# Antibody Fv variants against Bacteroidota ribonuclease P protein

The target was the ribonuclease P protein component from Bacteroidota.

Target sequence: MSVLKYTFPKEERLKSRKKLQELFSSGKRIYAGPLKLLYVSEPAQAGFVKCGVGANGRYFKKAVDRNRIKRLLREAYRLQQHSLKEHALKQSTNLSVFLLFTGKELPDYGSIYESVEIALQKLLKQLNEVAV

Starting Fv, numbered sequentially along each chain: VH: QVQLVQSGAEVKKPGASVKVSCKASGYTFNNGMINWMRQAPGQGLEWMGWIHLGFRKTTYADKFQGRVTFTLDTSISTAYMELSRLRSDDTAVYYCARGDFELGGNAFAYWGQGTLVTVSS VL: DVVMTQSPLSLPVTLGQPASISCRSSQSLVNIFGLNYLHWYLQKPGQSPQLLIYLASYRYSGVPDRFSGSGSGTDFTLKISRVEAEDVGVYYCMQNLQNPVTFGQGTKLEIK

This is the structural model for those sequences.
């Protein structure tokens, strides 16, 4: 909580090709409107969260549009990440997360922010239900 | 008022096994880690490993791999540590410990009272 | 393995005087969030260890404010501003950033 900052540096970004393959092949899915969240979790003493973002190239052929969607996702995540980081720290969990925009139309920031909020709330609920 | 209460002292012969219990109360026994440590007489603390209650996964320090097993019985909120093929240098006080769910970092805020295991011929 | 080195190993102190214990790690203890995974414990004679300081500088609930922790990366310090009789025991630093979790050798604090 008070020890965490509103930053999303390179070290927190999901880049591992192997981890991305695991996410897309066998990761758990959460849906919030046009947003698909994929995740995997594992136990660790020093928990962390890494988060990647993407846009569906099927609907957005121009790189500028895909990059705009990615920037919106990163900013919305950066502002809402604290509860997830707190969970990882407090419950001894490493989380790898990917936010994929699957909508057909270019979103505004407000709609992305809300979709990310809902997706993260659903994720936290699932993570708290892992017990026993 | 989280509390960890361990089983009583044990005297064992070399080659035997010991199973130490760690009963939790004051919180829901369903997530986080239980860590196991030992302390030989007059010596410092040595980490043996952890068991994660939510994932039901274990990690053992290399020194104990193959001789130690951590288990749970969630119906009675109890963790167990079993150490086999005991040697005289396994004589130690054995501790269970866990973090506080309100803190980050998984520092060991709660410790059991310790269980003396004496291995003598 | 991350090696934790405490200094001094024996610390005789006059009541009411300050005390300082150093802990150095062989590797950085900073995680990706910028938090230092270094914790301090006191083991009083005949007792289980008790948590004093977590994440290098945060005082655990119920710990007197004469205890403070500082440092970052590989160099950490526990300070007691005025030593009291109940502060006698062995002080340990511990890292849990990487497995295996490792402790310092301990610093035995005694009253002169």
């Amino acid at each position: 909580m008070s020890v965490l900052k509103y930053t999303f540096p390179k070290e927190e970004r999901l880049k591992s090709r192997k981890k991305l393959q695991e996410l897309f092949s066998s990761g758990k899915r959460i849906y919030a409107g046009p947003l698909k969240l994929l995740y995997v979790s594992e136990p660790a003493q020093a928990g962390f969260v890494k988060c990647g973002v993407g846009a569906n190239g099927r609907y957005f052929k121009k790189a500028v549009d895909r990059n705009r969607i990615k920037r919106l996702l990163r900013e919305a995540y950066r502002l809402q990440q604290h509860s997830l980081k707190e969970h990882a720290l407090k419950q001894s969990t490493n989380l790898s997360v990917f936010l994929l925009f699957t909508g057909k139309e270019l979103p505004d920031y407000g709609s992305i922010y809300e979709s990310v909020e809902i997706a993260l709330q659903k994720l936290l609920k699932q993570l708290n239900e892992v017990a026993v | 008022q989280v509390q960890l209460v361990q089983s009583g002292a044990e005297v064992k012969k070399p080659g035997a096994s010991v199973k130490v219990s760690c009963k939790a109360s004051g919180y829901t026994f369903n997530n986080g880690m239980i860590n196991w440590m030992r302390q030989a007489p007059g010596q410092g603390l040595e980490w043996m490993g952890w068991i994660h209650l939510g994932f039901r996964k274990t990690t053992y320090a290399d020194k104990f791999q193959g001789r130690v097993t951590f288990t749970l019985d969630t119906s009675i909120s109890t963790a167990y540590m079993e150490l086999s093929r005991l040697r005289s240098d396994d004589t130690a006080v054995y501790y269970c410990a866990r973090g506080d769910f309100e803190l980050g970092g998984n520092a060991f805020a709660y410790w059991g009272q310790g269980t003396l295991v004496t291995v003598s011929s | 393995d991350v090696v934790m080195t405490q200094s001094p190993l024996s610390l005789p102190v006059t009541l009411g005087q300050p005390a300082s214990i150093s802990c150095r790690s062989s590797q950085s203890l900073v995680n990706i969030f910028g938090l230092n995974y270094l914790h301090w414990y006191l083991q009083k004679p005949g007792q289980s260890p008790q948590l004093l300081i977590y994440l290098a500088s945060y005082r655990y609930s119920g710990v007197p404010d004469r205890f403070s922790g500082s440092g970052s990366g590989t160099d950490f310090t526990l300070k007691i501003s005025r030593v009291e009789a109940e502060d006698v025991g062995v002080y340990y630093c511990m890292q849990n950033l990487q497995n295996p979790v490792t402790f310092g050798q301990g610093t035995k604090l005694e009253i002169k």

All structures and outcomes here are computed predictions that have not been checked by measurement.

## CDR-H3 and the VH contacts around target Pro43

Consider VH p.Gly104Leu, which was predicted to improve binding over the starting Fv. The glycine, in CDR-H3, had only grazed target Leu89 and Lys90. Leucine packed against these helix residues and also reached target Glu86 and Val3, probably filling space that glycine left empty. Elsewhere, VH Asn106 gained a hydrogen bond to target Ser92 and VL Tyr37 gained one to the target Ala46 backbone, while VL Leu35 left target Leu89. This candidate became the reference, meaning the best design so far and the base for further edits.

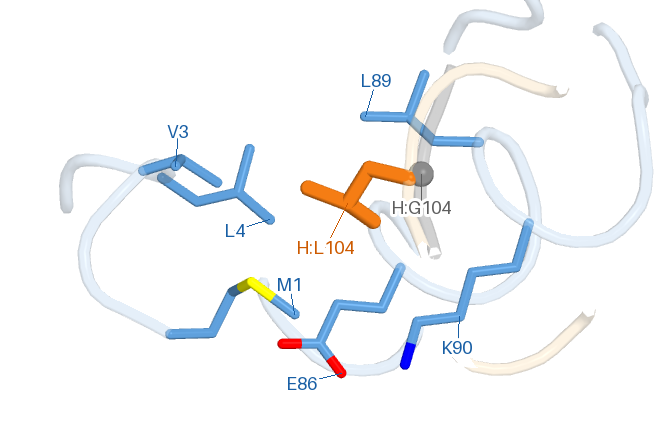
VH p.Gly104Leu near target Val3, Glu86, Leu89 and Lys90, with the old side chain in gray, the new one in orange and target residues in blue. These views use one predicted model apiece and draw its polar contacts as dashes; the text counts only contacts that most of the models share.

For VH p.His52Thr + VH p.Lys57Gln, predicted binding moved downward. Both CDR-H2 positions still touched target Pro43, but threonine lost the histidine's hydrogen bonds to the backbone of target Gln91 and Ser92. VH Asn31 and VH Met33 lost some packing too. Threonine may have been too short to reach that backbone, though the edits were not tested separately. Neither was kept.

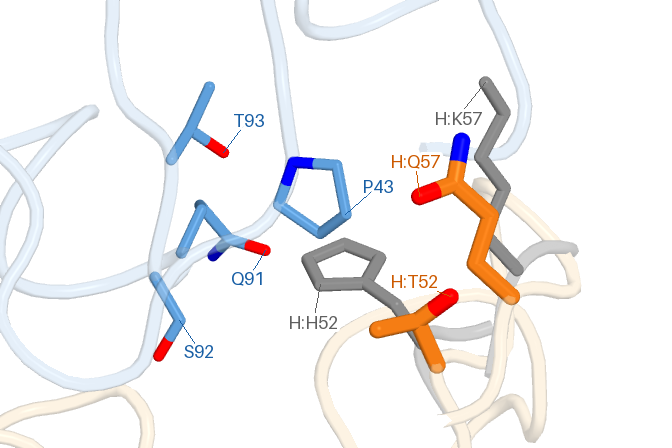
VH p.His52Thr + VH p.Lys57Gln with target Pro43, Gln91, Ser92 and Thr93.

When VH p.Leu104Trp + VH p.Gly105Leu + VL p.Tyr58Thr went into the reference, modelled binding was greatly weakened. Tryptophan spread over target Met1 through Leu4 but gave up target Leu89. Neither VH Leu105 nor VL Thr58 found a stable partner, whereas VL Tyr58 had rested on target Val3. The VL Tyr37 hydrogen bond also disappeared. Extra bulk in CDR-H3 may have fitted poorly against the target helix, and the candidate was dropped.

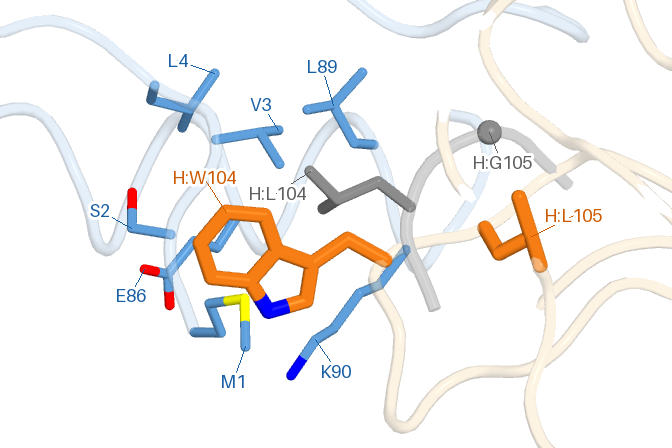
VH p.Leu104Trp + VH p.Gly105Leu with target Met1 through Leu4, Glu86, Leu89 and Lys90.

With VH p.Met33Asp + VH p.Trp50Asn + VH p.His52Trp, computed binding deteriorated relative to the reference. VH Met33, in CDR-H1, had covered target Pro43, Ala44, Gln45 and Ser92, while aspartate offered only a hydrogen bond to Gln45. VH Asn50 lost most of the old tryptophan's contact with target Pro43 and Gln45. VH Trp52 took over the methionine's patch but lacked the histidine's backbone hydrogen bonds. Its ring apparently could not make up for these losses, so the reference stood.

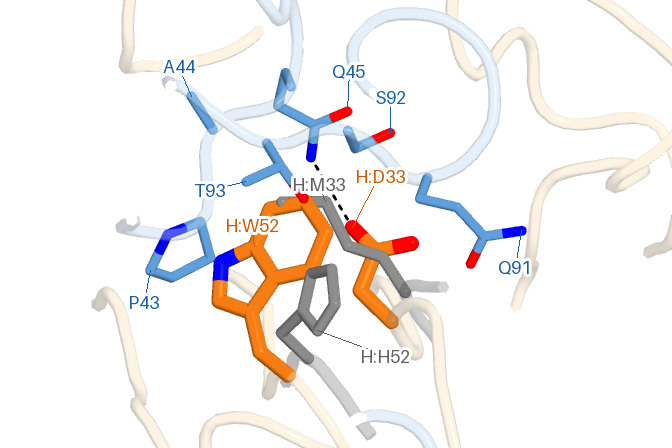
VH p.His52Trp + VH p.Met33Asp with target Pro43 through Gln45 and Gln91 through Thr93.

The VH p.Phe55Glu + VL p.Phe33Thr edits severely compromised predicted affinity. VH Phe55, in CDR-H2, had lain across target Ser41, Glu42, Pro43 and Thr93. VL Phe33, in CDR-L1, had sat among target Glu12, Phe48, Val49, Lys85 and Leu89. This candidate could not be placed reliably on the target, so its contacts were unknown. Losing both rings and putting an acid near target Glu42 were plausible causes. It was discarded.

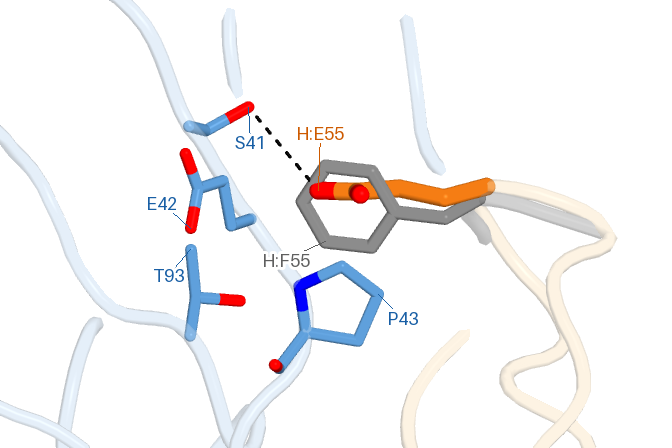
VH p.Phe55Glu with target Ser41, Glu42, Pro43 and Thr93.

## The VL loops and CDR-H2

VL p.Leu97Tyr, compared with the reference, was predicted to reduce affinity. Leucine, in CDR-L3, had just brushed target Ala46, and tyrosine packed against it more fully. The contacts did not explain the decline, and leucine stayed.

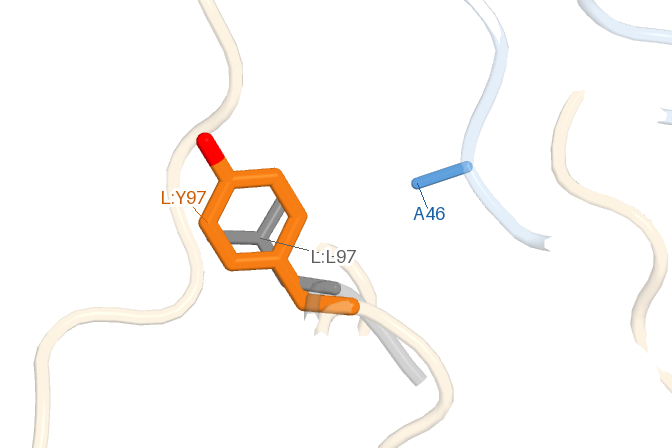
VL p.Leu97Tyr beside target Ala46.

Take VL p.Phe33Trp, which tended to worsen modelled binding. Tryptophan kept the phenylalanine's partners, added target Leu4 and hydrogen-bonded to target Glu12. Nearby, VL Leu35 regained target Leu89, VL Ile32 left target Lys50, and VL Tyr37 lost its hydrogen bond. The larger double ring may have been an awkward fit, although the contacts gave no clear cause. The edit was not retained.

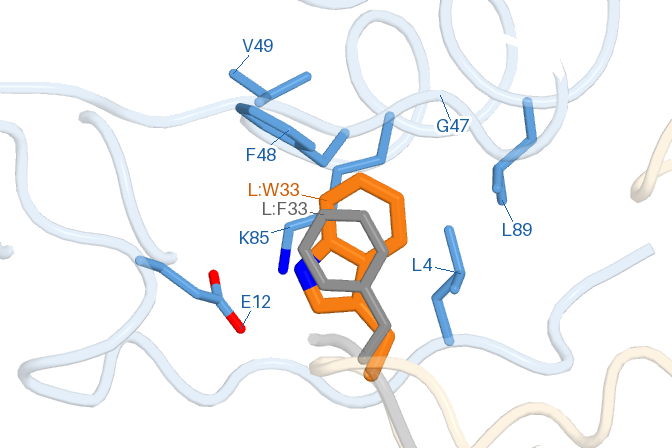
VL p.Phe33Trp among target Leu4, Glu12, Phe48, Val49, Lys85 and Leu89.

For VH p.Phe55Leu + VL p.Ile32Thr, the direction of predicted binding was steeply downward. Leucine held on to target Ser41 through Pro43 but missed Thr93. VL Ile32 had packed against target Glu12, Phe48 and Lys50, whereas threonine only skimmed that area. VL Phe33 also traded target Val49 for Leu4, and the VL Tyr37 hydrogen bond was lost. Smaller side chains probably loosened both patches, but their shares of the loss could not be separated. The reference was unchanged.

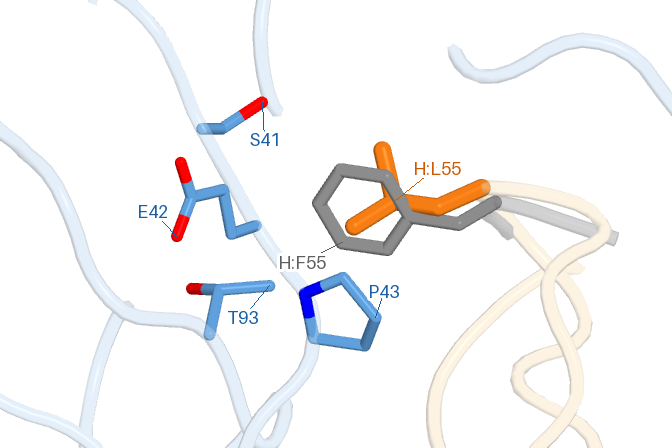
VH p.Phe55Leu with target Ser41, Glu42, Pro43 and Thr93.

When VH p.Trp50Asn + VH p.Gly54Val + VL p.Asn96Val was introduced, computed binding weakened. Target Gln45 gained a hydrogen bond from VH Asn50 but lost the one from VL Asn96, since valine could only pack against it. The tryptophan's cover over target Pro43 and Gln45 was gone, while VH Val54 firmed up a faint contact with target Val130. Among other rearrangements, hydrogen bonds to target Gln91 and Ser92 gave way to bonds with the Gln45 and Ala131 backbones. Both candidates lacking VH Trp50 had now fallen behind, suggesting that its ring mattered without isolating it. These edits were set aside.

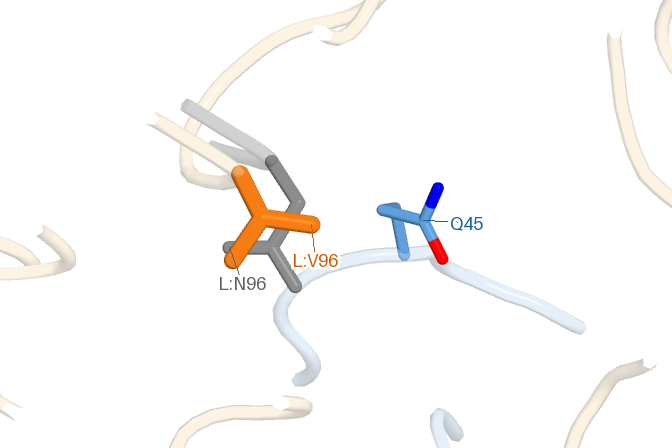
VL p.Asn96Val beside target Gln45.

## CDR-H1 and its VH neighbours

With VH p.Asn30Ile, predicted binding remained about level with the reference. Asparagine had made only glancing contact with target Ala131 and Val132, and isoleucine made none that lasted. This position seemed peripheral, and asparagine stayed.

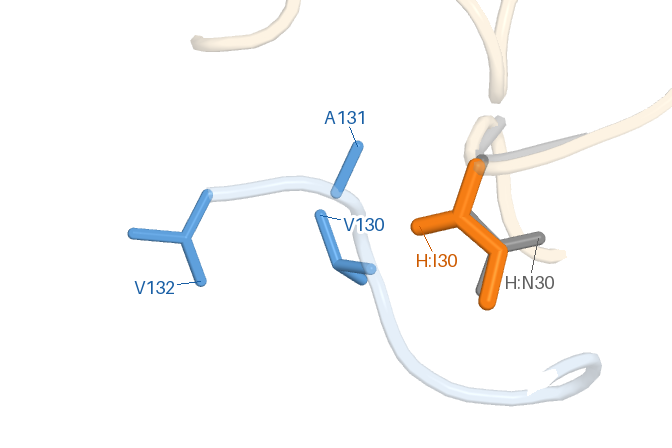
VH p.Asn30Ile near target Val130, Ala131 and Val132.

The VH p.Gly32Tyr + VH p.His52Arg edits sharply lowered expected affinity. The Fv shifted on the target, and neither new side chain held a steady contact. The histidine's packing and its hydrogen bonds to the target Gln91 and Ser92 backbone vanished. VH Asn31 also lost target Gln91, which the glycine had lightly touched, and VH Met33 lost target Gln45. Either larger side chain could have displaced the loops, and neither was kept.

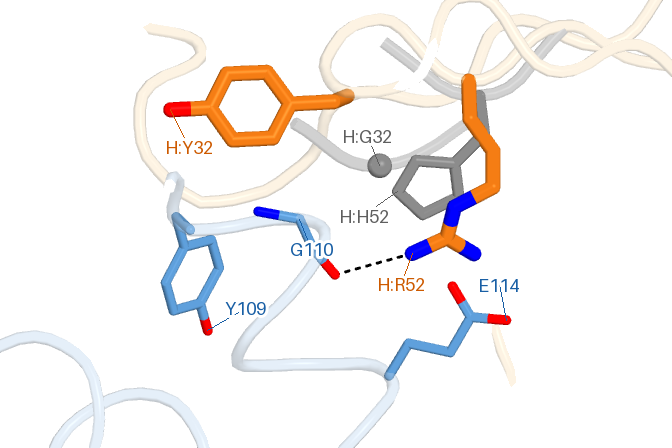
VH p.His52Arg + VH p.Gly32Tyr, with the old binder overlaid on the new pose and target Tyr109, Gly110 and Glu114 drawn.

VH p.Met33Glu + VH p.Leu103Val + VH p.Gly105Trp was predicted to leave affinity far below that of the reference. Of the methionine's broad contact, glutamate kept only a light touch on target Ser92. VH Val103 lost a marginal contact with target Lys90, and VH Trp105 engaged target Leu89 no more than glycine had. Although VH Trp50 picked up target Ala44 and Ser92, VH Leu104 came away from target Val3 and Leu89. A charge on a packing surface and crowding in CDR-H3 may both have contributed. The candidate was dropped.

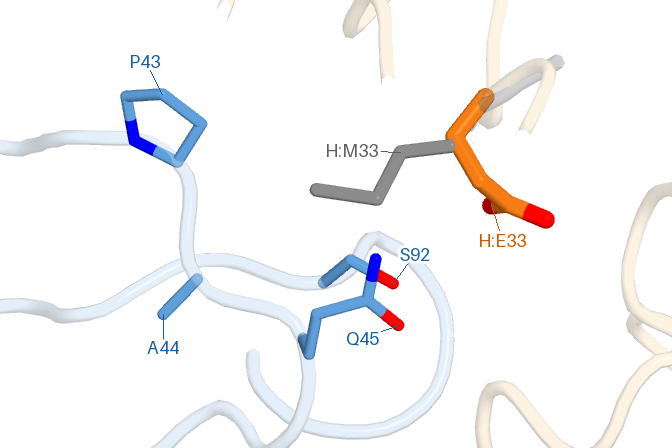
VH p.Met33Glu with target Pro43, Ala44, Gln45 and Ser92.

Consider VH p.Asn30Phe, which tended to leave predicted binding alone. The ring settled against target Val130, replacing faint contacts with the target's last residues, while VH His52 lost its packing against target Ser92. As with isoleucine, a hydrophobic residue here brought no clear benefit, so the reference stood.

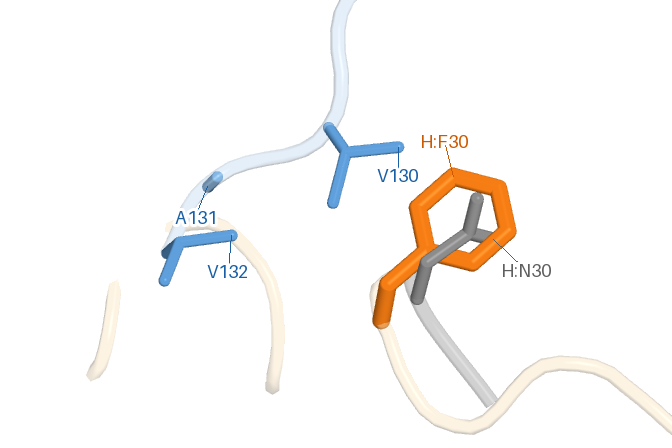
VH p.Asn30Phe near target Val130, Ala131 and Val132.

## CDR-L1 and the surrounding loops

For VH p.Asn31Lys + VL p.Phe33Tyr, computed binding moved upward. Lysine still packed against target Gln91, without the asparagine's hydrogen bond. Tyrosine kept target Glu12, Phe48, Lys85 and Leu89, added Leu4, and hydrogen-bonded to the Val49 backbone. Its hydroxyl plausibly supplied a polar anchor while preserving the shape of a single ring, though the lysine may also have helped.

VL Leu35 regained target Leu89, and VH His52 lost its packing against target Ser92. VL Ile32 left target Lys50 and VL Tyr37 lost its hydrogen bond, just as with VL Trp33, so those losses alone could not explain the tryptophan result. This candidate became the reference.

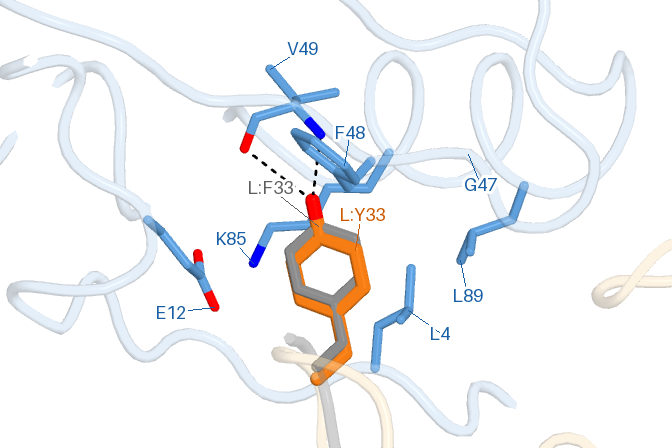
VL p.Phe33Tyr among target Leu4, Glu12, Phe48, Val49, Lys85 and Leu89.

When VH p.Glu102Asp + VL p.Tyr37Phe + VL p.Asn99Asp was added, modelled binding improved. VL Phe37 kept target Ala46 and also reached Leu89. The tyrosine had already lost its hydrogen bond to the target, so removing its hydroxyl probably cost little at this nonpolar spot. VH Asp102 and VL Asp99, like their predecessors, only skirted target Lys90 and Gln45, respectively. Longer-range charge effects remained possible, so no single edit could take the credit. All were carried into the new reference.

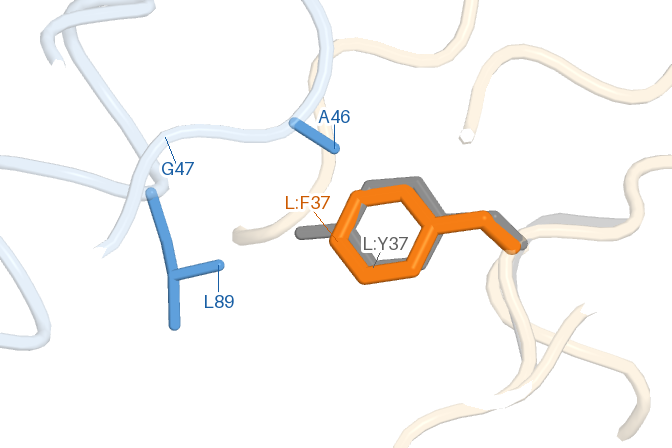
VL p.Tyr37Phe with target Ala46, Gly47 and Leu89.

With VL p.Tyr58Val, predicted binding stayed essentially unchanged from the reference. The CDR-L2 tyrosine had leaned on target Val3, and valine made no lasting contact, so that packing appeared dispensable. This also hinted that the earlier large loss involving VL Thr58 owed more to its accompanying CDR-H3 edits. Tyrosine was retained.

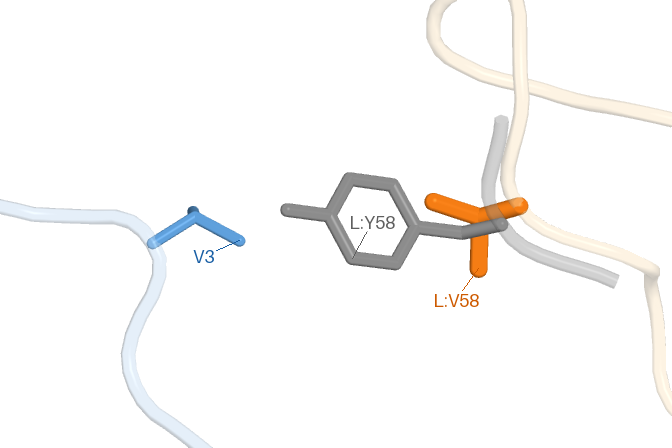
VL p.Tyr58Val beside target Val3.

## The whole interface and what the target wants

The top-ranked variant carried VH p.Asn31Lys + VH p.Glu102Asp + VH p.Gly104Leu + VL p.Phe33Tyr + VL p.Tyr37Phe + VL p.Asn99Asp. It was predicted to bind far better than the starting Fv, with a confidently modelled interface.

Final sequences: VH: QVQLVQSGAEVKKPGASVKVSCKASGYTFNKGMINWMRQAPGQGLEWMGWIHLGFRKTTYADKFQGRVTFTLDTSISTAYMELSRLRSDDTAVYYCARGDFDLLGNAFAYWGQGTLVTVSS VL: DVVMTQSPLSLPVTLGQPASISCRSSQSLVNIYGLNFLHWYLQKPGQSPQLLIYLASYRYSGVPDRFSGSGSGTDFTLKISRVEAEDVGVYYCMQNLQDPVTFGQGTKLEIK

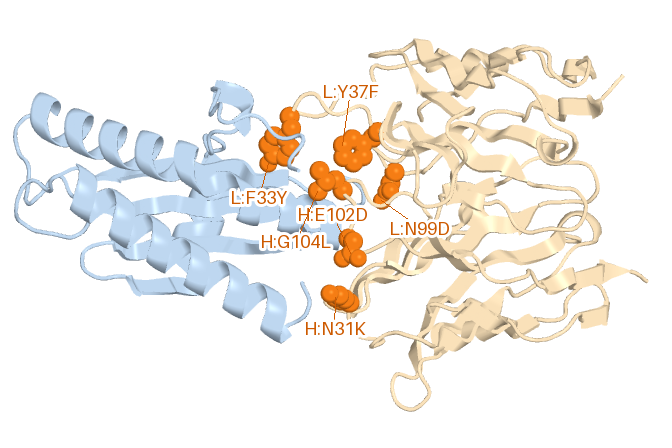
The final complex, with the target in pale blue, the binder in pale orange and side chains that differ from the start as orange spheres.

Along target Ser41 through Gln45, the predictions favored broad nonpolar cover from VH Met33, VH Trp50 and VH Phe55. Polar anchors accompanied it: VH Asn35 and VH Asn106 bonded to target Gln45, VH Asn106 to target Ser92, and VH His52 to the target Gln91 backbone.

Around target Phe48 and the helix bearing target Leu89, they favored leucine at VH 104 beside glycine at VH 105, with isoleucine at VL 32, tyrosine at VL 33 and phenylalanine at VL 37. Only the leucine's gain was shown by a single edit. VH 30 and VL 58 tolerated the edits made there alone, but gained nothing from them.

The predictions argued against tryptophan at VL 33 and tyrosine at VL 97, even though both added contact. On the less direct evidence of combined edits, they also disfavored acids at VH 33, replacing VH His52, bulkier residues at VH 32, VH 104 or VH 105, and removing the rings at VH 50, VH 55 or VL 33.